Client: The target is a BspA family leucine-rich repeat surface protein from Campylobacter, possibly just one domain. The site's loops mix acidic, basic and aromatic side chains. How can a nanobody satisfy the charges while covering the rings?

Target sequence: MYSMFQGCHDFNQPLGDWDVRKVETMAGMFWGCESFNQNISKWNVGRVENMNSMFSRCYDFNQPLGDWDVRKVENMNSMFSSCKSFNQSLAKWDVKSVKSMRFMFHKCYVFNQDISKWDVRKDQYTENTFLDCPIDNSNKPKALQELSI

Starting nanobody: QVQLQESGGGLEQAGDSLRLSCAASGLTLDFRLMGWFRQAPGKEREFVAYIRVSSGTTYYTNSVKGRFTISRDNAKNTVYLQMNSLKPEDTAVYYCAREKPSDDFNDPYDPVYWGQGTQVTVSS

Structure prediction before any mutation:
Amino acid sequence: MYSMFQGCHDFNQPLGDWDVRKVETMAGMFWGCESFNQNISKWNVGRVENMNSMFSRCYDFNQPLGDWDVRKVENMNSMFSSCKSFNQSLAKWDVKSVKSMRFMFHKCYVFNQDISKWDVRKDQYTENTFLDCPIDNSNKPKALQELSI
Amino acid sequence: QVQLQESGGGLEQAGDSLRLSCAASGLTLDFRLMGWFRQAPGKEREFVAYIRVSSGTTYYTNSVKGRFTISRDNAKNTVYLQMNSLKPEDTAVYYCAREKPSDDFNDPYDPVYWGQGTQVTVSS
Repeated sequence: MYSMFQGCHDFNQPLGDWDVRKVETMAGMFWGCESFNQNISKWNVGRVENMNSMFSRCYDFNQPLGDWDVRKVENMNSMFSSCKSFNQSLAKWDVKSVKSMRFMFHKCYVFNQDISKWDVRKDQYTENTFLDCPIDNSNKPKALQELSI
Repeated sequence: QVQLQESGGGLEQAGDSLRLSCAASGLTLDFRLMGWFRQAPGKEREFVAYIRVSSGTTYYTNSVKGRFTISRDNAKNTVYLQMNSLKPEDTAVYYCAREKPSDDFNDPYDPVYWGQGTQVTVSS
């Protein structure tokens, strides 16, 4: 499902009943789908390894994803970059297999959910994960929190 | 080269209203978002509001929802910010912003074009 709907600005058709159990990549799937806001919370993403830019520039997207099993995902770079409406809980996500989450919440102007319990390690690439994101420091993964003076 | 010019800033009392305008001139670009950011003294510039060019859908930072309204006049190539129920915390330089997304999904740096800024000061 690599780049399947990439650049379809007006795409917002229902796909919540799709069987995605065998899909291994969703990289760029909804990249630039500015109007996309369909409920896909029931998708079984348990085999997905790559979600790079999956919802990048989905300006309207704000659907629950908290029950997704992301344990096999290795790439979350820019996954929610420029999701101007996104503010759903991801607290239950196990990100232990993620190798890179660079720019993951870049320009998520309303995102402020508690992901402080995410186990983020020093061997993961985390550059600019929250660049231009108003998330409270206490809600960031502890390894990514800024120290107080 | 697009040029953005803000107007309408000033000194107001808490509870008052103010309307900012931003007109664009120069080379036309394919912008997807138009809106406003602000920078208070000693703080980083923060998002206030965007309006989407294609649909007119609006996006607001939480602290201004219900008080501020973004709108546009496409014939004048102008975007407005109606600021009601002003608070001292709204004191800032307000910047007009227009965003043109990159065509490369590996490029996380969507360009933002900025105005010069207009000062809004709200006294208690």

Consultant: Every structure and binding effect here is predicted by computation, not measured. Numbering is sequential along each chain, without an antibody scheme. Mutations are in the binder, and each variant is compared with the parent sequence, the best so far.

Client: What does L33M in CDR1 do?

Consultant: It is predicted to impair binding. Leucine rests against target Tyr59; methionine does too, and also reaches target Lys84. The contacts don't explain the loss, though the more flexible chain may cost more to immobilize.

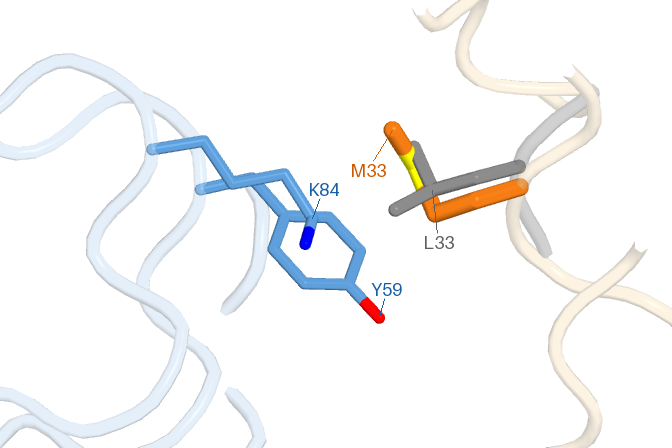
L33M beside target Tyr59 and Lys84, with the old side chain gray, the new one orange and target residues blue. The close-ups each come from a single predicted structure, whose polar contacts are dashed; only those that persist from model to model count as bonds in the text.

Client: And Y50F/Y59W in CDR2?

Consultant: Predicted binding is unchanged. Binder Phe50 keeps target Tyr109 but loses Lys84. Binder Trp59 trades tyrosine's hydrogen bond to target Asp60 for bonds to Ser85 and the Lys84 backbone. Gains and losses may cancel, and the parent sequence stays.

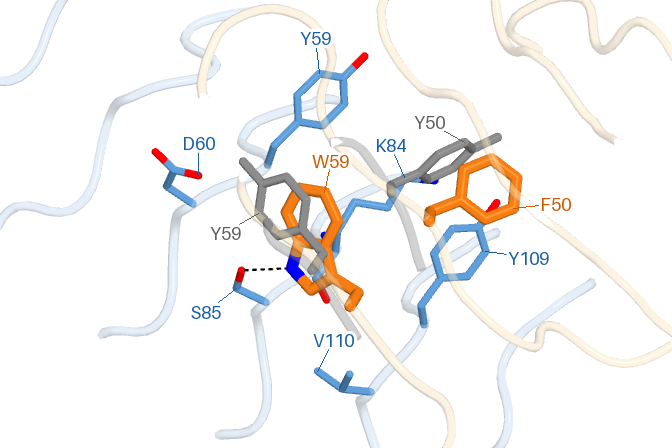
Y50F/Y59W with target Tyr59, Asp60, Lys84, Ser85 and Tyr109.

Client: What about Y59N/F105Y, spanning CDR2 and CDR3?

Consultant: Predicted affinity is about the same. Binder Asn59 gives up the ring's packing and its bond to target Asp60, but hydrogen-bonds to the target's Lys84 backbone. Binder Tyr105 covers target Trp31 and Ser53 as phenylalanine does. Neither mutation is kept.

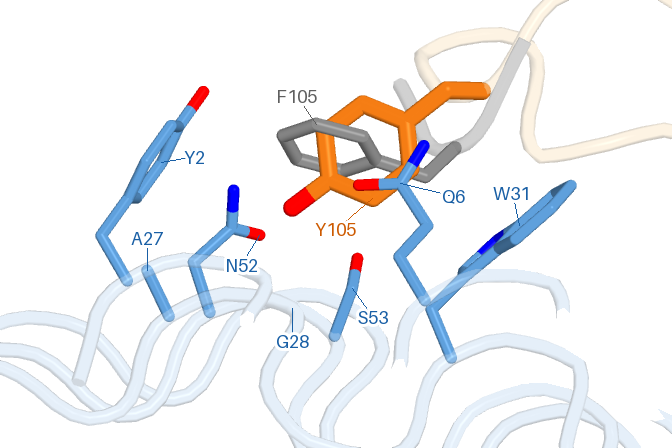
F105Y near target Trp31 and Ser53.

Client: How does R32F/T57I, in CDR1 and CDR2, fare?

Consultant: Predicted affinity is lower. In the parent sequence, Arg32 hydrogen-bonds to target His9 and pairs with Glu34, while binder Thr57 grazes target Asp60. Both replacements are nonpolar, but the variant cannot be placed reliably, so the cause is uncertain.

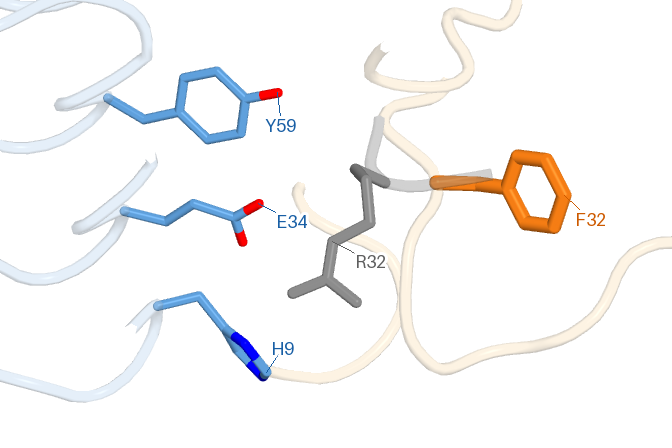
R32F with target His9, Glu34 and Tyr59.

Client: And Y59L/S102Q, in CDR2 and CDR3?

Consultant: This pair is predicted to improve binding and becomes the parent sequence. Binder Leu59 leaves target Tyr59 and Asp60 and lies against Lys84, Ser85 and Val110, where a compact hydrocarbon may suit the valine and the lysine's carbon stem. Binder Gln102 retains serine's backbone hydrogen bond to target Arg57. The credit cannot be divided between them.

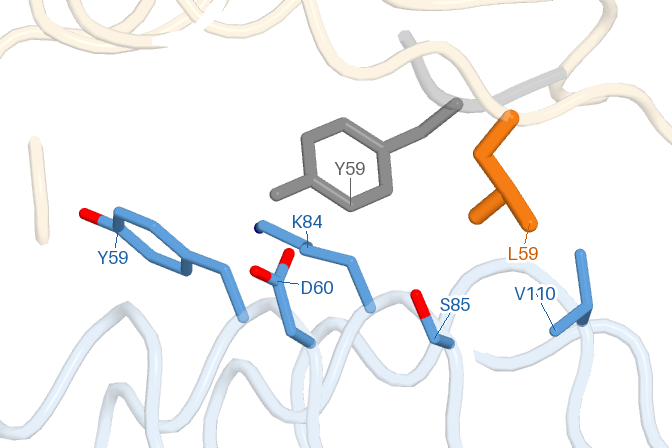
Y59L among target Tyr59, Asp60, Lys84, Ser85 and Val110.

Client: What happens with R32Y/L59I?

Consultant: Predicted binding is reduced. Binder Tyr32 forms no lasting contact in place of arginine's links to target His9 and Glu34. Binder Ile59 keeps target Lys84 and Ser85 but misses Val110. This variant alone cannot separate the effects.

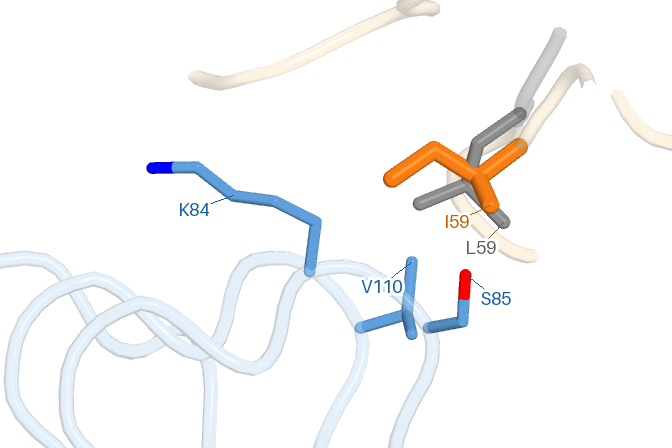
L59I with target Lys84, Ser85 and Val110.

Client: Suppose CDR1 takes a negative charge, with L33E?

Consultant: That is predicted to impair binding. Binder Leu33 now touches target Tyr59 and Lys84, whereas glutamate keeps only the tyrosine and forms no salt bridge to the lysine. An unpaired carboxylate probably loses favorable contact with water here.

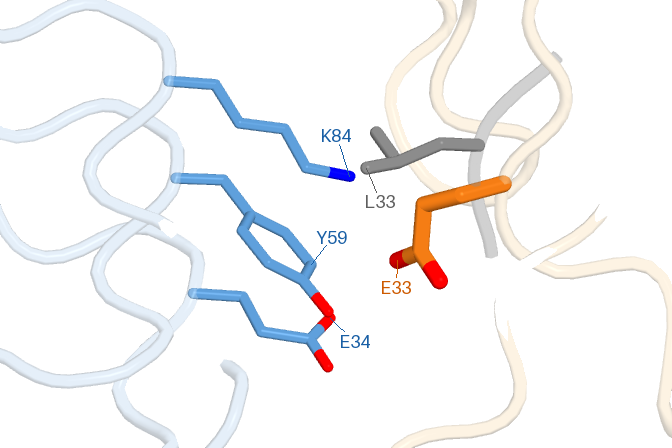
L33E near target Glu34, Tyr59 and Lys84.

Client: And R32P, next door?

Consultant: Predicted binding is essentially unchanged, so arginine stays. Proline only brushes target Glu34 and Tyr59, losing both the salt bridge and the His9 hydrogen bond. Those interactions therefore look dispensable, unless proline compensates by stiffening the loop.

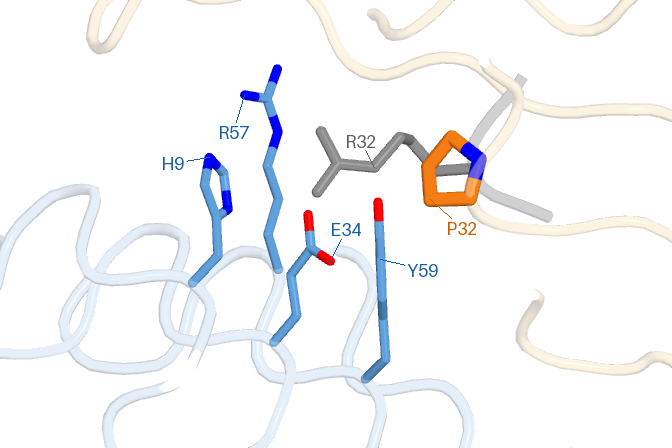
R32P with target His9, Glu34 and Tyr59.

Client: What does L59K do?

Consultant: Predicted affinity is lower. Of leucine's target partners, Lys84, Ser85 and Val110, only the serine remains. A positive charge near target Lys84 is plausibly repelled.

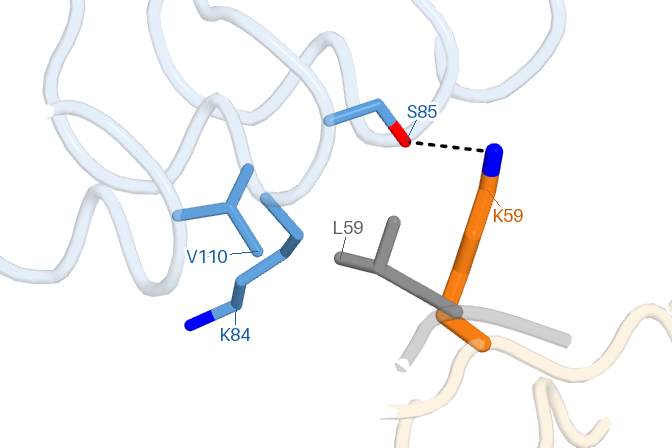
L59K beside target Lys84, Ser85 and Val110.

Client: How about V112Y in CDR3?

Consultant: Predicted binding is sharply reduced. Valine makes only glancing contact with target Lys107, and the tyrosine variant has no trustworthy bound arrangement. The ring might disturb the loop's shape, but contacts cannot establish that.

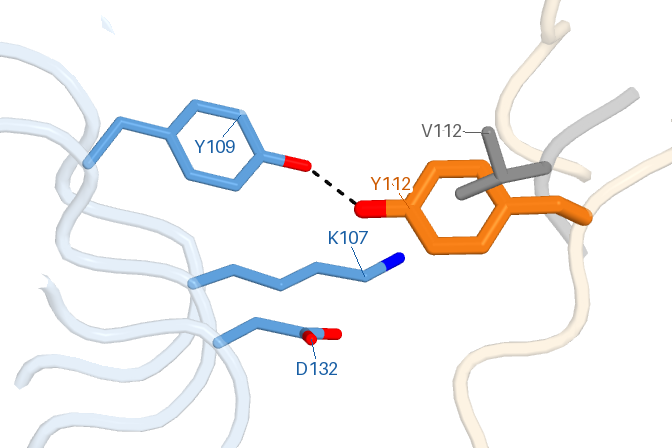
V112Y with target Lys107, Tyr109 and Asp132.

Client: And F105G/V112D in the same loop?

Consultant: Predicted affinity is lower. Binder Asp112 gains a salt bridge to target Lys107, but glycine removes the ring covering target Gly28, Trp31 and Ser53, leaving faint contact with Gln6 and Trp31. Lost aromatic packing is a likely cause, although neither mutation is isolated.

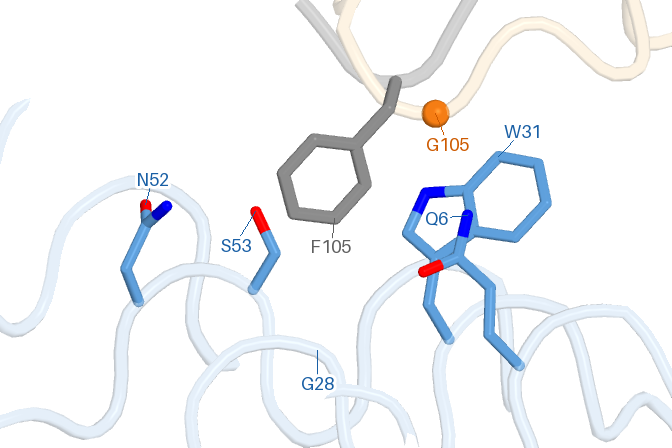
F105G near target Gln6, Gly28, Trp31 and Ser53.

Client: What about L59I by itself?

Consultant: Predicted binding holds steady, and leucine is retained. Isoleucine keeps target Lys84 while losing Ser85 and Val110, so those last contacts seem optional. This points to R32Y as the likelier liability in the earlier pair.

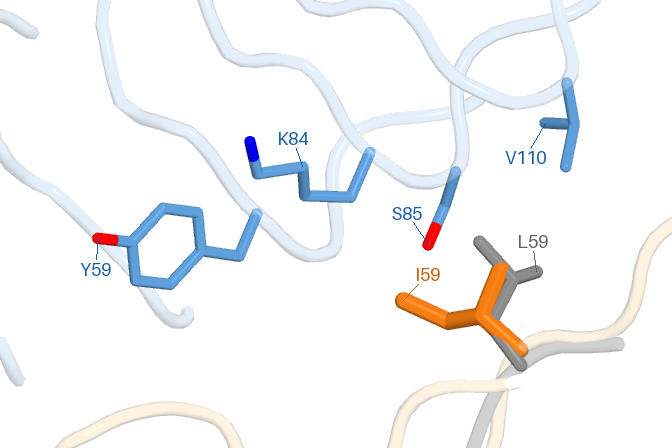
L59I alone, with target Lys84, Ser85 and Val110.

Client: What follows from R52H in CDR2?

Consultant: Predicted binding is improved, and the parent sequence now carries His52. Arginine forms salt bridges with target Glu34 and Asp60; histidine hydrogen-bonds to both and still lies against target Tyr59. Binder Ser55 and Thr57 also gain hydrogen bonds to Asp60. The shorter side chain may let the loop settle around that carboxylate.

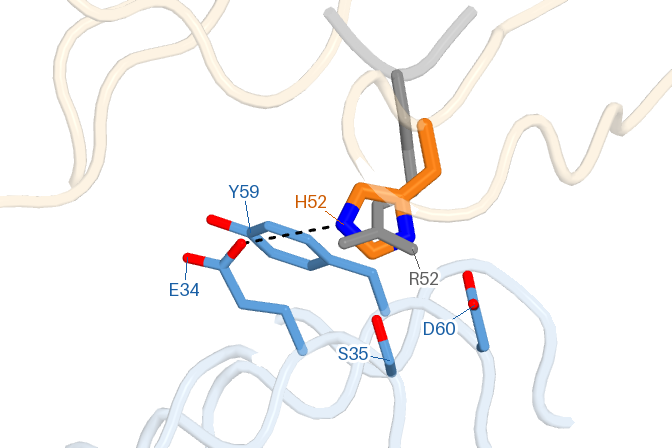
R52H with target Glu34, Ser35, Tyr59 and Asp60.

Client: And H52Y?

Consultant: Predicted affinity is much lower. Tyrosine hydrogen-bonds to target Ser85 and the target's Tyr59 backbone instead of Glu34 and Asp60. Binder Ser55 and Thr57 lose their bonds to Asp60 as well, suggesting that the longer ring disrupts the whole network.

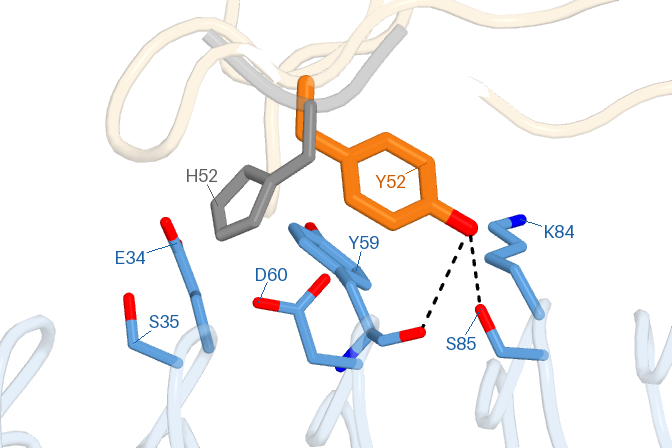
H52Y among target Glu34, Tyr59, Asp60, Lys84 and Ser85.

Client: How does Y50W compare?

Consultant: It is predicted to impair binding. Tryptophan meets target Lys84 and Tyr109 just as tyrosine does, but binder Leu33 loses contact with Lys84. The larger ring may crowd its neighbors.

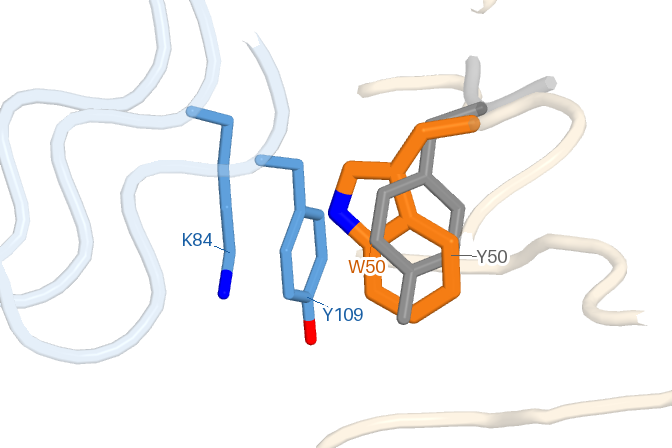
Y50W with target Lys84 and Tyr109.

Client: What about L59F/D110E, in CDR2 and CDR3?

Consultant: Predicted affinity barely moves, and the pair is not adopted. Binder Phe59 retains only target Lys84. Binder Glu110 preserves the salt bridge to target Arg57 and gains a hydrogen bond to Ser82, but loses the backbone bond to Lys107. Binder His52 also loses its bond to target Glu34, so the changes may balance.

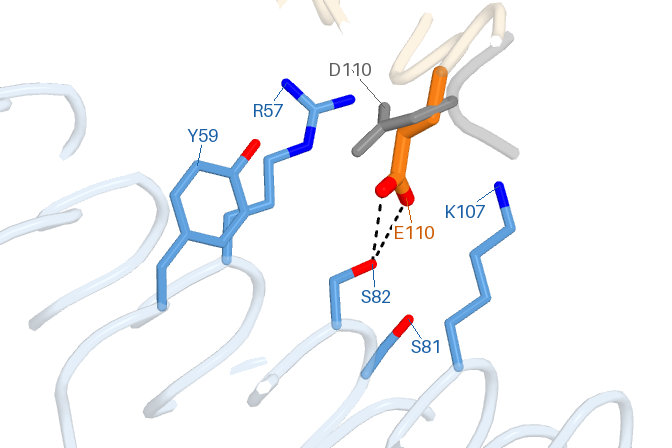
D110E near target Arg57, Ser82 and Lys107.

Client: And L59F/P101V, in the same loops?

Consultant: Predicted binding is greatly reduced. Binder Phe59 contacts target Tyr59, Lys84 and Ser85 but not Val110. Binder Pro101 rests on target Arg57, whereas valine shifts to target Tyr59, and binder Glu99 loses its hydrogen bond to target Tyr109. Since L59F is tolerated alongside D110E, suspicion falls on losing proline's constraint on CDR3, though P101V is never tested alone.

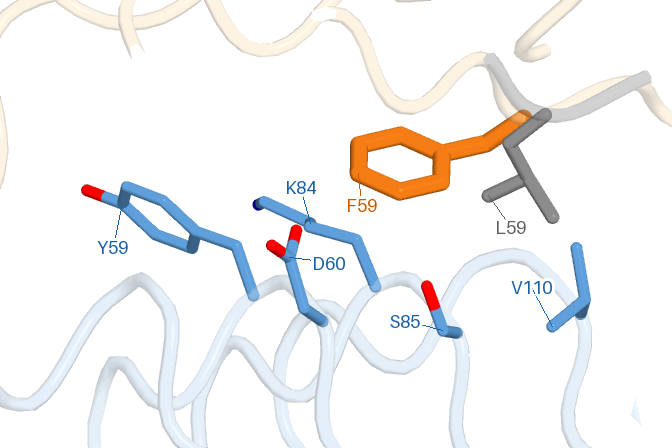
L59F with target Tyr59, Lys84, Ser85 and Val110.

Client: Which design is best overall?

Consultant: The one carrying R52H/Y59L/S102Q. Its predicted affinity is far higher than the starting design's, with moderate confidence in the modelled interface.

Final nanobody: QVQLQESGGGLEQAGDSLRLSCAASGLTLDFRLMGWFRQAPGKEREFVAYIHVSSGTTLYTNSVKGRFTISRDNAKNTVYLQMNSLKPEDTAVYYCAREKPQDDFNDPYDPVYWGQGTQVTVSS

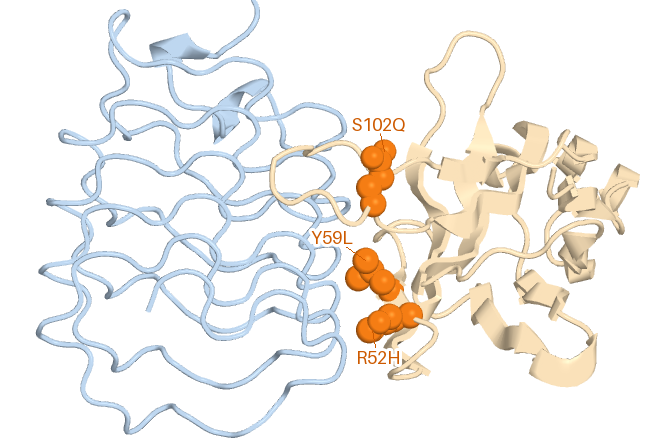
The final complex, with the target pale blue, the binder pale orange and side chains that differ from the start as orange spheres.

Client: So what does this target want from a binder?

Consultant: The predictions favor a compact hydrogen-bonding side chain, histidine, at binder position 52, working with Ser55 and Thr57 at the target's acidic Glu34 and Asp60. Around target Lys84, they favor binder Leu33, Tyr50 and an uncharged residue at 59, such as leucine or isoleucine. In CDR3, they favor keeping Pro101 and an aromatic ring at 105 over target Trp31.

The modelled interface also uses binder Glu99 against target Lys84 and Lys107, an acid at binder 110 against target Arg57, and framework Phe37 and Phe47 against target Tyr109. Binder Pro108 and Tyr109 cover target Phe103. Apart from position 110, these go unvaried, so their importance is inferred from contacts.

In the binder, the predictions disfavor methionine or glutamate at 33, tryptophan at 50, lysine at 59, probably aromatics at 32, and especially tyrosine at 52 or 112. Overall, they favor side chains that fit with their neighbors over added bulk or charge.